A minibinder against the ribonuclease VapC

The surface this binder covers on VapC, a ribonuclease from Hyphomicrobiales, is made mostly of helices and the loops next to them. It offers a patch of methionine, leucine, isoleucine and proline side chains, bordered by several acidic residues and a few arginines. The binder is a helical protein of 86 residues. All structures and changes in binding described here come from computation, not from measurement.

The target sequence is: MIVIDTHILVWAMQDDPRLGAQARRVIDEITEKSRILISAITPWEIAMLVQKGRLALGDDVGRWIDSALALPGLDLAPIEPSIAVDSVRLPGAFHADPADRLIVATARHHRVPLMTADQAILGYGARGHLQVLSAD

The starting binder is: MRDRREYDAELMEEWMDFMPPDAKRSLKRLAREFGVTMLFIYRIFFLIMLRRLREFERLPRREYRRFFRSVIREMERVLRRRRARR

This is the structural model for those sequences.
Amino acid sequence: MIVIDTHILVWAMQDDPRLGAQARRVIDEITEKSRILISAITPWEIAMLVQKGRLALGDDVGRWIDSALALPGLDLAPIEPSIAVDSVRLPGAFHADPADRLIVATARHHRVPLMTADQAILGYGARGHLQVLSAD
Amino acid sequence: MRDRREYDAELMEEWMDFMPPDAKRSLKRLAREFGVTMLFIYRIFFLIMLRRLREFERLPRREYRRFFRSVIREMERVLRRRRARR
């Protein structure tokens, strides 16, 4: 089981070349044999990116999100109170916005790797605060 | 009233259960052949099934094998057209 961040989800769902071949194989293995988690904050991030004109889905945002969450092997991880509290108490130096902190706290809560292309999160993982997988 | 994603997930589960094994294997083959994720393949499948839902709902079970094979062929055409544009 792994958590993927918002951009990994969008790239996998749209066949974006920024998602590398190794990351694609990991996603397919986990989709078949386990579950991929996305934080409940990820739908909000997608809606905000579309509203700001920074993401184009070619579809209504609500419809896009509903279809993604219907797919086999993909689950929404709710923001439990403990996850919300832990997101502001993350150990070590981690300079990230609230959404990234919630996603990291989600992966830490479930004790699973987080797949991301975000350099700050990858660096945080390299310092031993969670397991990370690159988007390569 | 009803949570949209629960309804869509129930539909997707039912369709996967009705799919013959050869059609399920074809989904994996298409992902490998076209270098896309299974999530991308599942989304294309889901969208085609939604568009053809009324057709599917009117079919007797004996026609399901032919129907899902036609869905796989439609998916393959979509993927080939997409690759040709890139």
């Amino acid at each position: 089981m792994i958590v993927i961040d918002t951009h990994i989800l969008v790239w996998a769902m749209q066949d974006d070349p920024r998602l590398g071949a190794q990351a694609r194989r990991v996603i397919d293995e986990i989709t078949e044999k386990s579950r991929i988690l996305i934080s409940a904050i990820t739908p909000w991030e997608i809606a905000m990116l579309v509203q700001k004109g920074r993401l184009a889905l070619g579809d209504d945002v609500g419809r896009w999100i509903d279809s993604a969450l219907a797919l086999p092997g993909l689950d929404l991880a709710p923001i439990e109170p403990s996850i919300a509290v832990d997101s502001v108490r993350l150990p070590g130096a981690f300079h990230a916005d609230p959404a990234d902190r919630l996603i990291v706290a989600t992966a830490r809560h479930h004790r699973v790797p987080l797949m991301t292309a975000d350099q700050a999160i990858l660096g945080y993982g390299a310092r031993g605060h969670l397991q990370v997988l690159s988007a390569d | 009233m009803r949570d949209r994603r629960e309804y869509d997930a129930e539909l997707m589960e039912e369709w996967m259960d009705f799919m013959p094994p050869d059609a399920k294997r074809s989904l994996k083959r298409l992902a490998r052949e076209f270098g896309v994720t299974m999530l991308f393949i599942y989304r294309i499948f889901f969208l085609i099934m939604l568009r053809r839902l009324r057709e599917f709902e009117r079919l007797p079970r004996r026609e399901y094998r032919r129907f899902f094979r036609s869905v796989i062929r439609e998916m393959e055409r979509v993927l080939r057209r997409r690759r040709a544009r890139r």

In the starting model, the binder's third helix lies across the patch, presenting Leu39, Phe40, Tyr42, Arg43 and Phe46. Its first helix rests on the target's Asp66, Leu69 and Pro72, and its C-terminal end reaches the loop around the target's Asp15. Each step makes one swap in the reference, meaning the best design so far, and is compared with it.

We begin with Glu14→Gln in the binder's first helix, which seems not to matter for predicted binding. Neither side chain keeps a steady contact with the target, so removing the charge has little to act on. The starting design remains the reference.

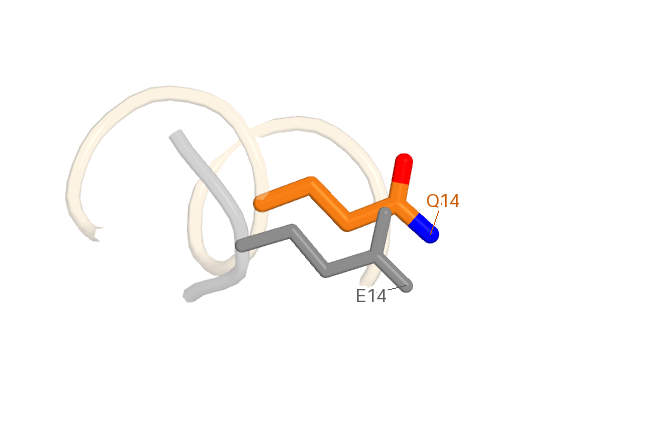
The binder's Glu14→Gln, with the old side chain gray and the new one orange; target residues, blue in these close-ups, are too distant to appear here. Dashes in these pictures mark polar contacts in a single prediction; the description keeps to bonds found in a majority of the models.

The Phe40→Glu substitution in the third helix sharply reduces predicted affinity and is dropped. The ring lies against the target's Met13, Gln14 and Asp15. Glutamate still reaches all three and even hydrogen-bonds to the Asp15 backbone, but it brings a negative charge close to that aspartate. Elsewhere, the binder's Arg4, Leu39 and Arg82 lose packing contacts. Repulsion and the loss of a hydrophobic side chain probably both contribute.

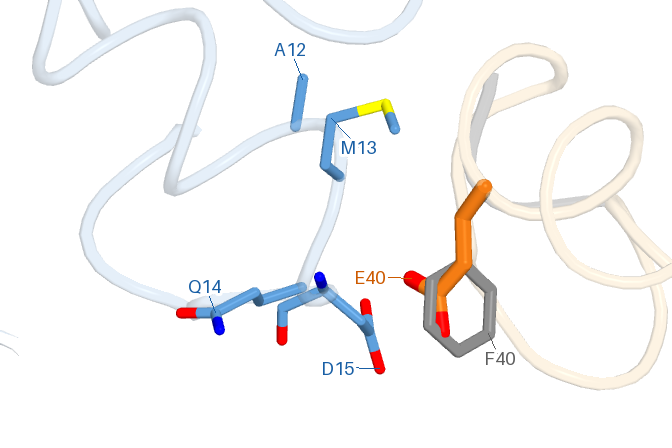
Phe40→Glu beside the target's Ala12, Met13, Gln14 and Asp15.

In the same helix, the Arg43→Lys change leaves computed affinity about where it was. Arginine sits against the target's Met13 and Trp64 and forms a salt bridge with Asp59. Lysine keeps only Met13, adding a hydrogen bond to its backbone. The salt bridge appears dispensable in this exchange, though the reference keeps arginine.

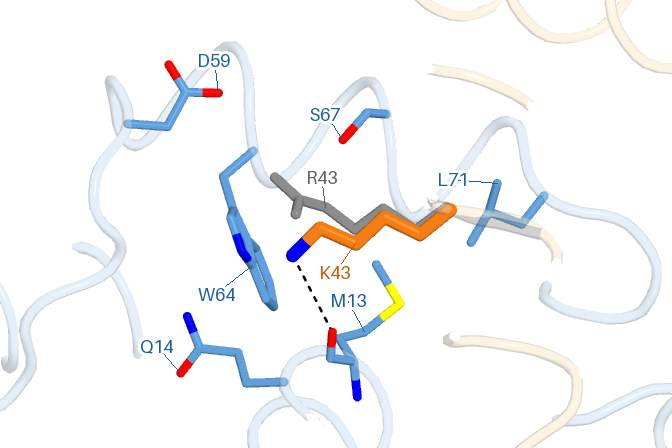
Arg43→Lys with the target's Met13, Gln14, Asp59, Trp64, Ser67 and Leu71.

Put simply, Arg4→Lys in the first helix is predicted to leave the binder sticking much as before. Both residues lean on the target's Asp66. Lysine avoids the close approach to the target's like-charged Arg63, while the binder's Arg86 loses a backbone hydrogen bond to Asp15. With no net benefit, Arg4 stays.

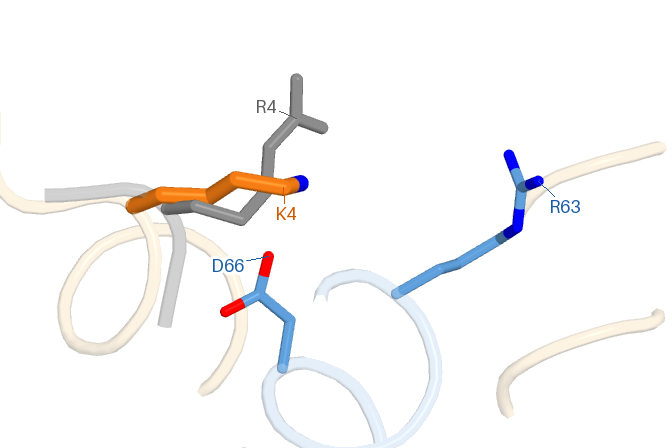
Arg4→Lys near the target's Arg63 and Asp66.

The way I read the prediction, Phe40→Gln is a loss for binding, and it is set aside. Of the ring's three partners, glutamine holds only the target's Met13, and the binder's Arg82 loses its hydrogen bond to Gln14 and its packing against Asp15. The penalty is smaller than with glutamate, which suggests that polarity is costly here and negative charge adds to the cost.

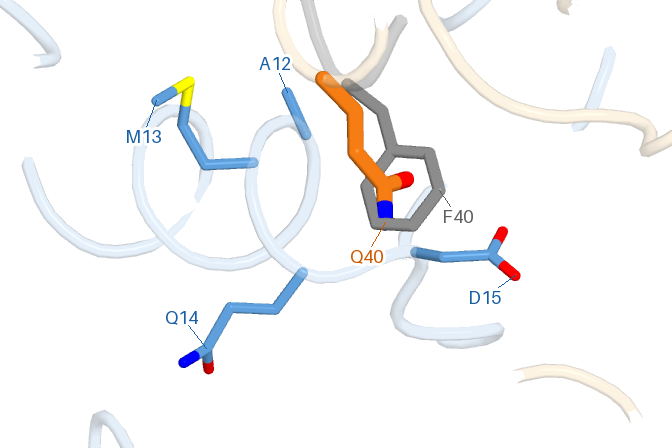
Phe40→Gln beside the target's Ala12, Met13, Gln14 and Asp15.

The Ser26→Gly variant parallels the reference in modelled binding. This position in the second helix has no lasting contact with the target in either form. Glycine often weakens a helix, but no such cost shows in the outcome, and serine is retained.

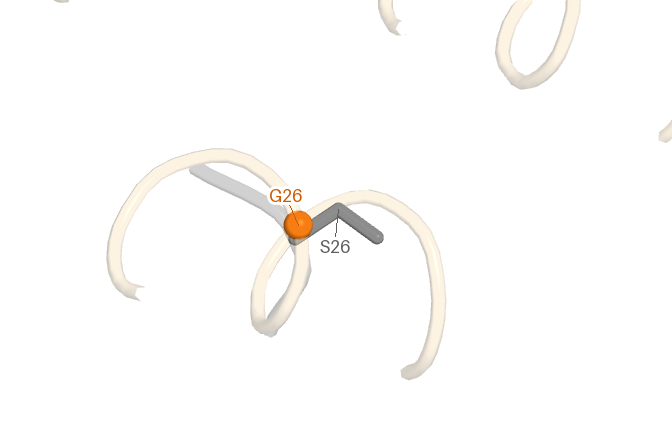
Ser26→Gly, with no target residue close enough to draw.

Phe40→Leu seems to make little difference to predicted binding, so phenylalanine stays. Leucine touches only the target's Asp15, and the binder's Arg82 loses its salt bridge to that residue. Yet leucine is tolerated where glutamate, with more contacts, is not. I infer that hydrophobic character matters more at position 40 than aromaticity or any particular contact.

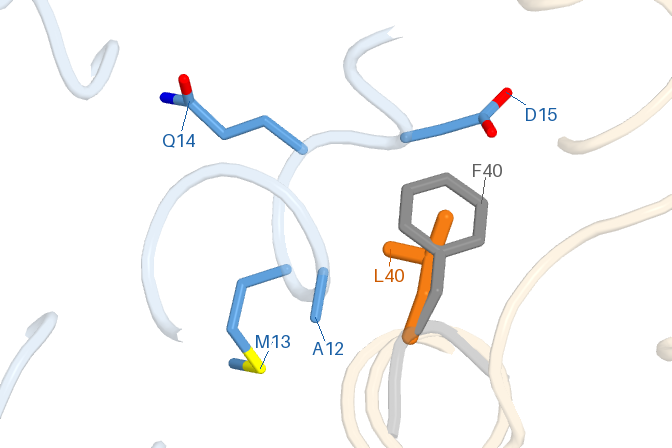
Phe40→Leu beside the target's Ala12, Met13, Gln14 and Asp15.

The Tyr42→Met substitution in the third helix is roughly neutral for computed affinity. Methionine covers the target's Leu71 and Pro72 just as tyrosine does, and the binder's Arg43 picks up a contact with Ser67. A flexible nonpolar chain can apparently stand in for the ring, but the reference is unchanged.

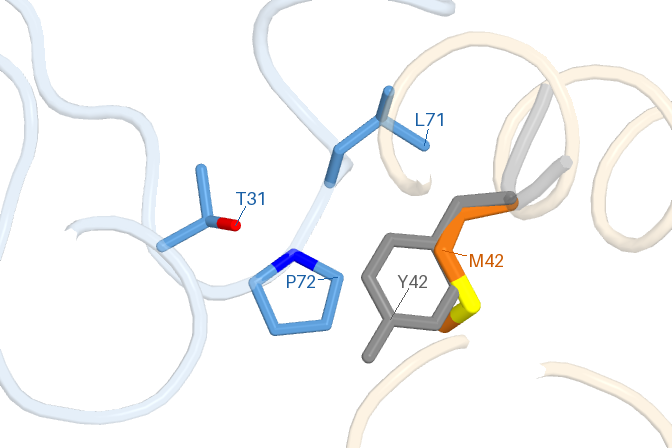
Tyr42→Met with the target's Thr31, Leu71 and Pro72.

In the loop leading into the third helix, the Val36→Tyr change decreases predicted affinity and is not kept. Both side chains rest on the target's Asp15, so the extra bulk finds no new partner. Meanwhile the binder's Arg43 loses its salt bridge to Asp59, and Arg86 its hydrogen bond to the Asp15 backbone. Each of those was lost earlier without a penalty, so the contacts explain this only in part.

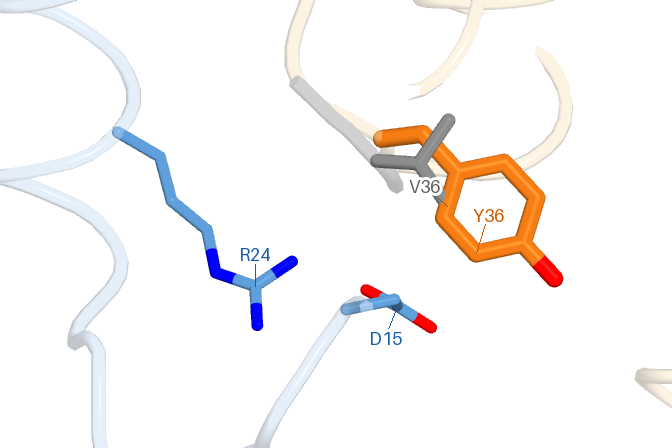
Val36→Tyr near the target's Asp15 and Arg24.

With Arg58→Asn, the binder is expected to stick about as tightly as before. The position lies farther along the third helix, where neither residue engages the target steadily. We still have the starting design as the reference.

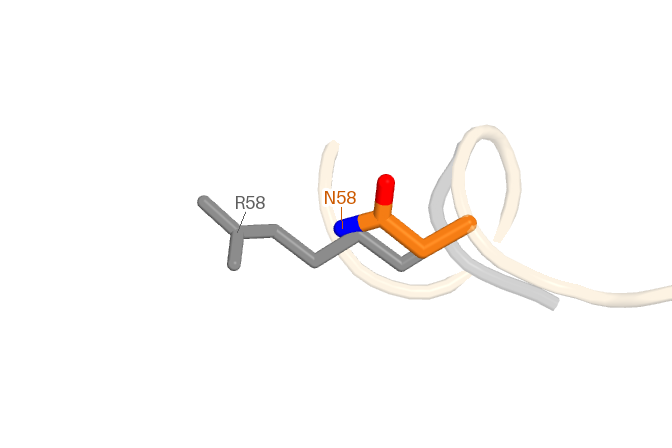
Arg58→Asn, with no target residue in range.

As I see it, Arg82→His in the fourth helix is a predicted gain for binding, and it becomes the reference. Arginine makes a salt bridge with the target's Asp15 and a hydrogen bond to the Gln14 backbone. Histidine gives up both, but stays against Asp15 and hydrogen-bonds to it. A shorter, less flexible side chain may be cheaper to hold in place, and an exposed salt bridge is often worth little in water.

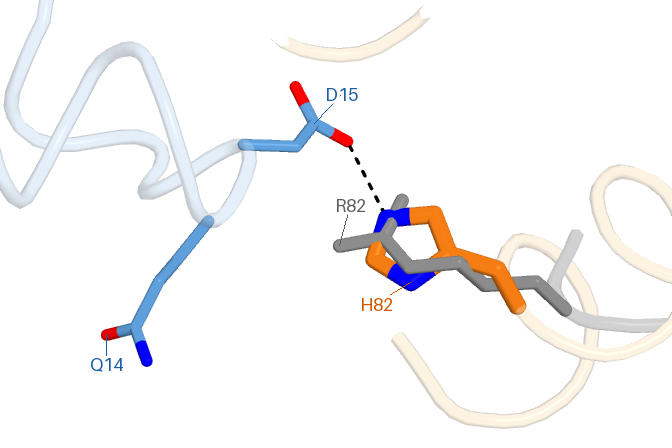
Arg82→His beside the target's Gln14 and Asp15.

The Phe46→Leu variant outperforms that new reference in modelled binding, and is carried forward along with His82. From the third helix, phenylalanine touches the target's Ser67 and Ala70, whereas leucine touches Ser67 and Leu71. The binder's Ala9 now meets Ala70, and its Arg43 also reaches Leu71. The smaller side chain plausibly lets the first and third helices settle more snugly on this part of the target.

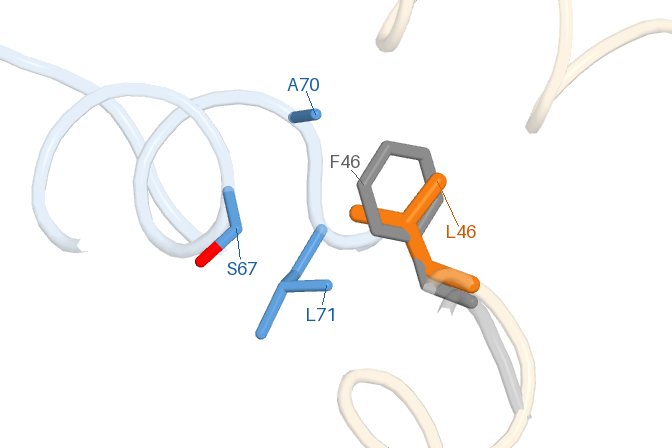
Phe46→Leu against the target's Ser67, Ala70 and Leu71.

Tyr42→Phe seems to hurt predicted binding badly, and tyrosine stays. In the reference it lies against the target's Thr31, Leu71 and Pro72; the variant cannot be placed on the target with any confidence. Only a hydroxyl is removed, but no hydrogen bond to the target is seen for it, and methionine, which also lacks one, was tolerated in the starting design. The contacts do not account for this result.

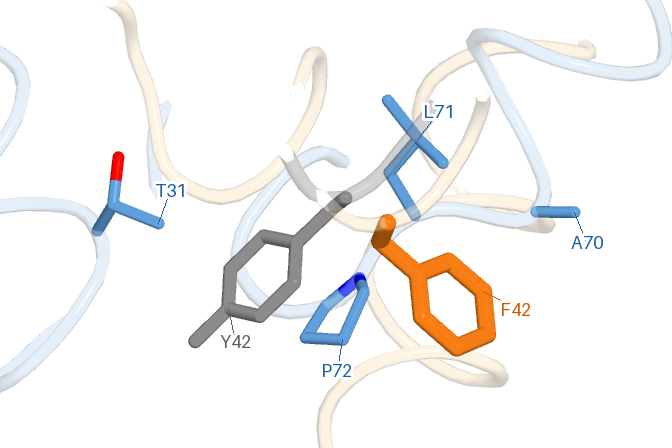
Tyr42→Phe, with the variant laid onto the earlier design's pose, beside the target's Thr31, Ala70, Leu71 and Pro72.

The Trp15→Ala substitution in the binder's first helix greatly reduces computed affinity and is discarded. Neither residue has a steady contact with the target, but three others in that helix let go: Arg5 from the target's Leu69, Ala9 from Ala70, and Met12 from Pro72. Leu46 gains a contact with Ala70, evidently too little to compensate. Most likely the tryptophan supports the binder's own fold and holds the first helix in position.

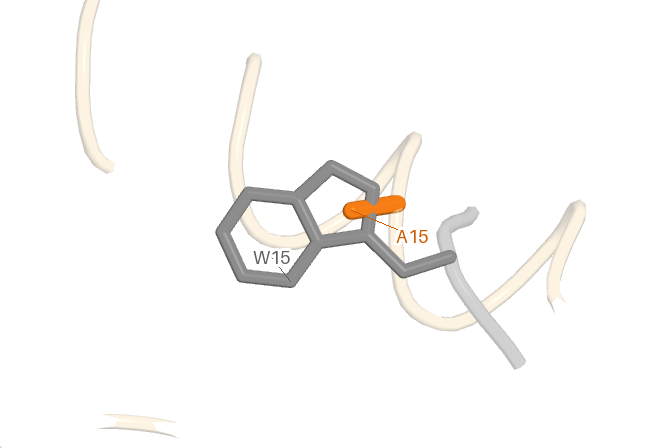
The binder's Trp15→Ala, with no target residue near enough to show.

Within that same helix, the Arg5→Tyr change increases predicted affinity and joins His82 and Leu46 in the reference. Both side chains lie on the target's Asp66 and Leu69, so the partners are unchanged, though a flat ring may cover the leucine better than a flexible, charged chain. The binder's distant Arg86 also gains a hydrogen bond to the Asp15 backbone.

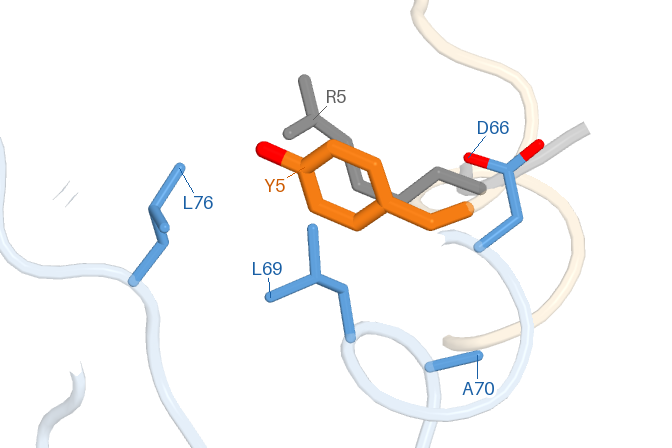
Arg5→Tyr with the target's Asp66, Leu69, Ala70 and Leu76.

Tyr42→Phe, now tried with Tyr5 present, is predicted to make the binder stick far less tightly, and is again dropped. Tyrosine has the same three partners on the target, Thr31, Leu71 and Pro72, and once more the variant finds no reliable binding position. The sensitivity therefore holds in two backgrounds, although its cause remains unclear.

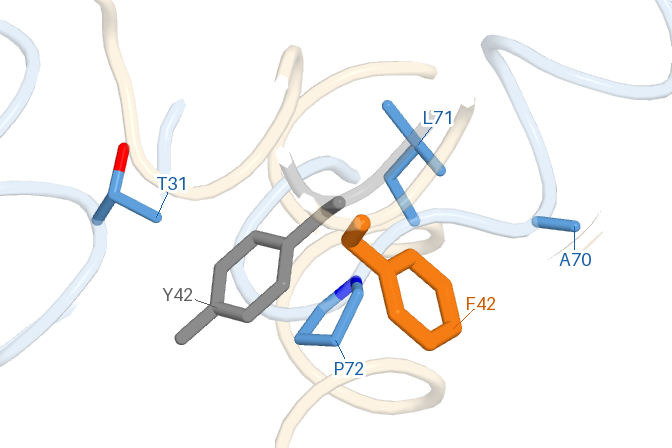
Tyr42→Phe, with the variant superimposed on the earlier design's pose, near the target's Thr31, Ala70, Leu71 and Pro72.

To my eye, Leu39→Ile in the third helix is a non-event for predicted binding, and leucine is retained. Leucine touches the target's Ile27 and Leu71, while isoleucine keeps Ile27 and trades Leu71 for Ala12, Met13 and Leu74. In turn, the binder's Thr37 loses its hold on Ala12, and its Arg43 exchanges the Asp59 salt bridge for a hydrogen bond to the Met13 backbone. The gains and losses appear to cancel.

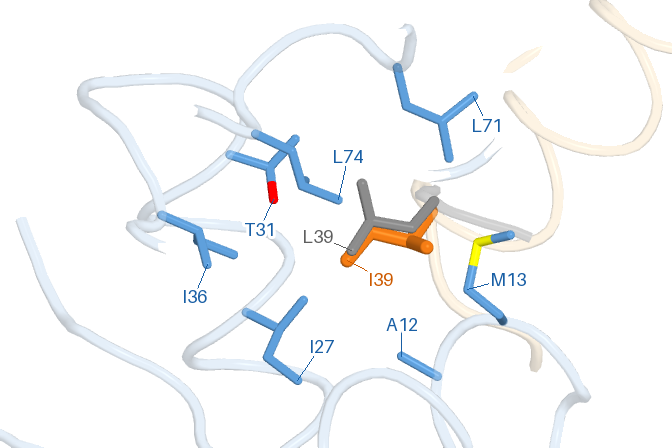
Leu39→Ile among the target's Ala12, Met13, Ile27, Thr31, Ile36, Leu71 and Leu74.

The best design of the run thus carries Arg82→His, Phe46→Leu and Arg5→Tyr. It is predicted to bind far better than the start, and its interface is modelled with confidence.

Its sequence is: MRDRYEYDAELMEEWMDFMPPDAKRSLKRLAREFGVTMLFIYRIFLLIMLRRLREFERLPRREYRRFFRSVIREMERVLRRHRARR

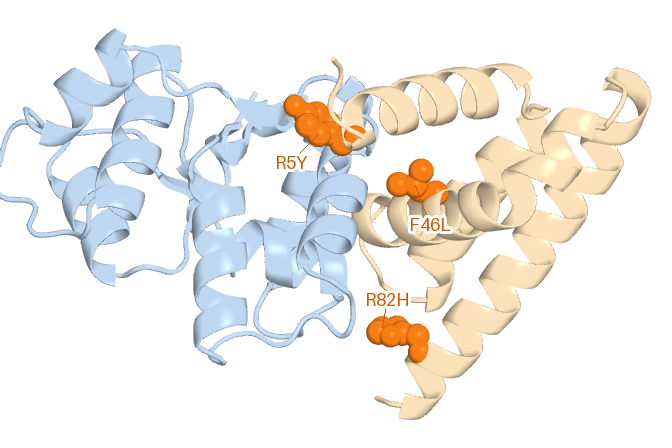
The final complex, with the target pale blue, the binder pale orange and the side chains that differ from the start shown as orange spheres.

On this target, the predictions favor a largely hydrophobic face on the binder's third helix. Position 39 takes leucine or isoleucine against the target's Ile27. Position 40 wants phenylalanine or leucine beside the target's Met13 to Asp15 stretch. Position 42 suits tyrosine over the target's Leu71 and Pro72, with methionine tolerated in the starting design, and position 46 does better with leucine than phenylalanine against Ser67 and Leu71. Between them, position 43 accepts arginine or lysine.

At the edges, the models prefer tyrosine at binder position 5, over the target's Asp66 and Leu69, and histidine at 82, hydrogen-bonded to the target's Asp15. Both replace arginines, so positive charge is not automatically the best answer to an acidic neighbor. The binder's Gly35, Thr37 and Met38 supply hydrogen bonds to the target's Arg24, Ala12 and Asp28 respectively, but were never varied.

In the binder, the predictions argue against glutamine and especially glutamate at 40, tyrosine at 36, phenylalanine at 42, and cutting Trp15 down to alanine. That tryptophan has no steady contact with the target, yet the first helix appears to need it to stay seated.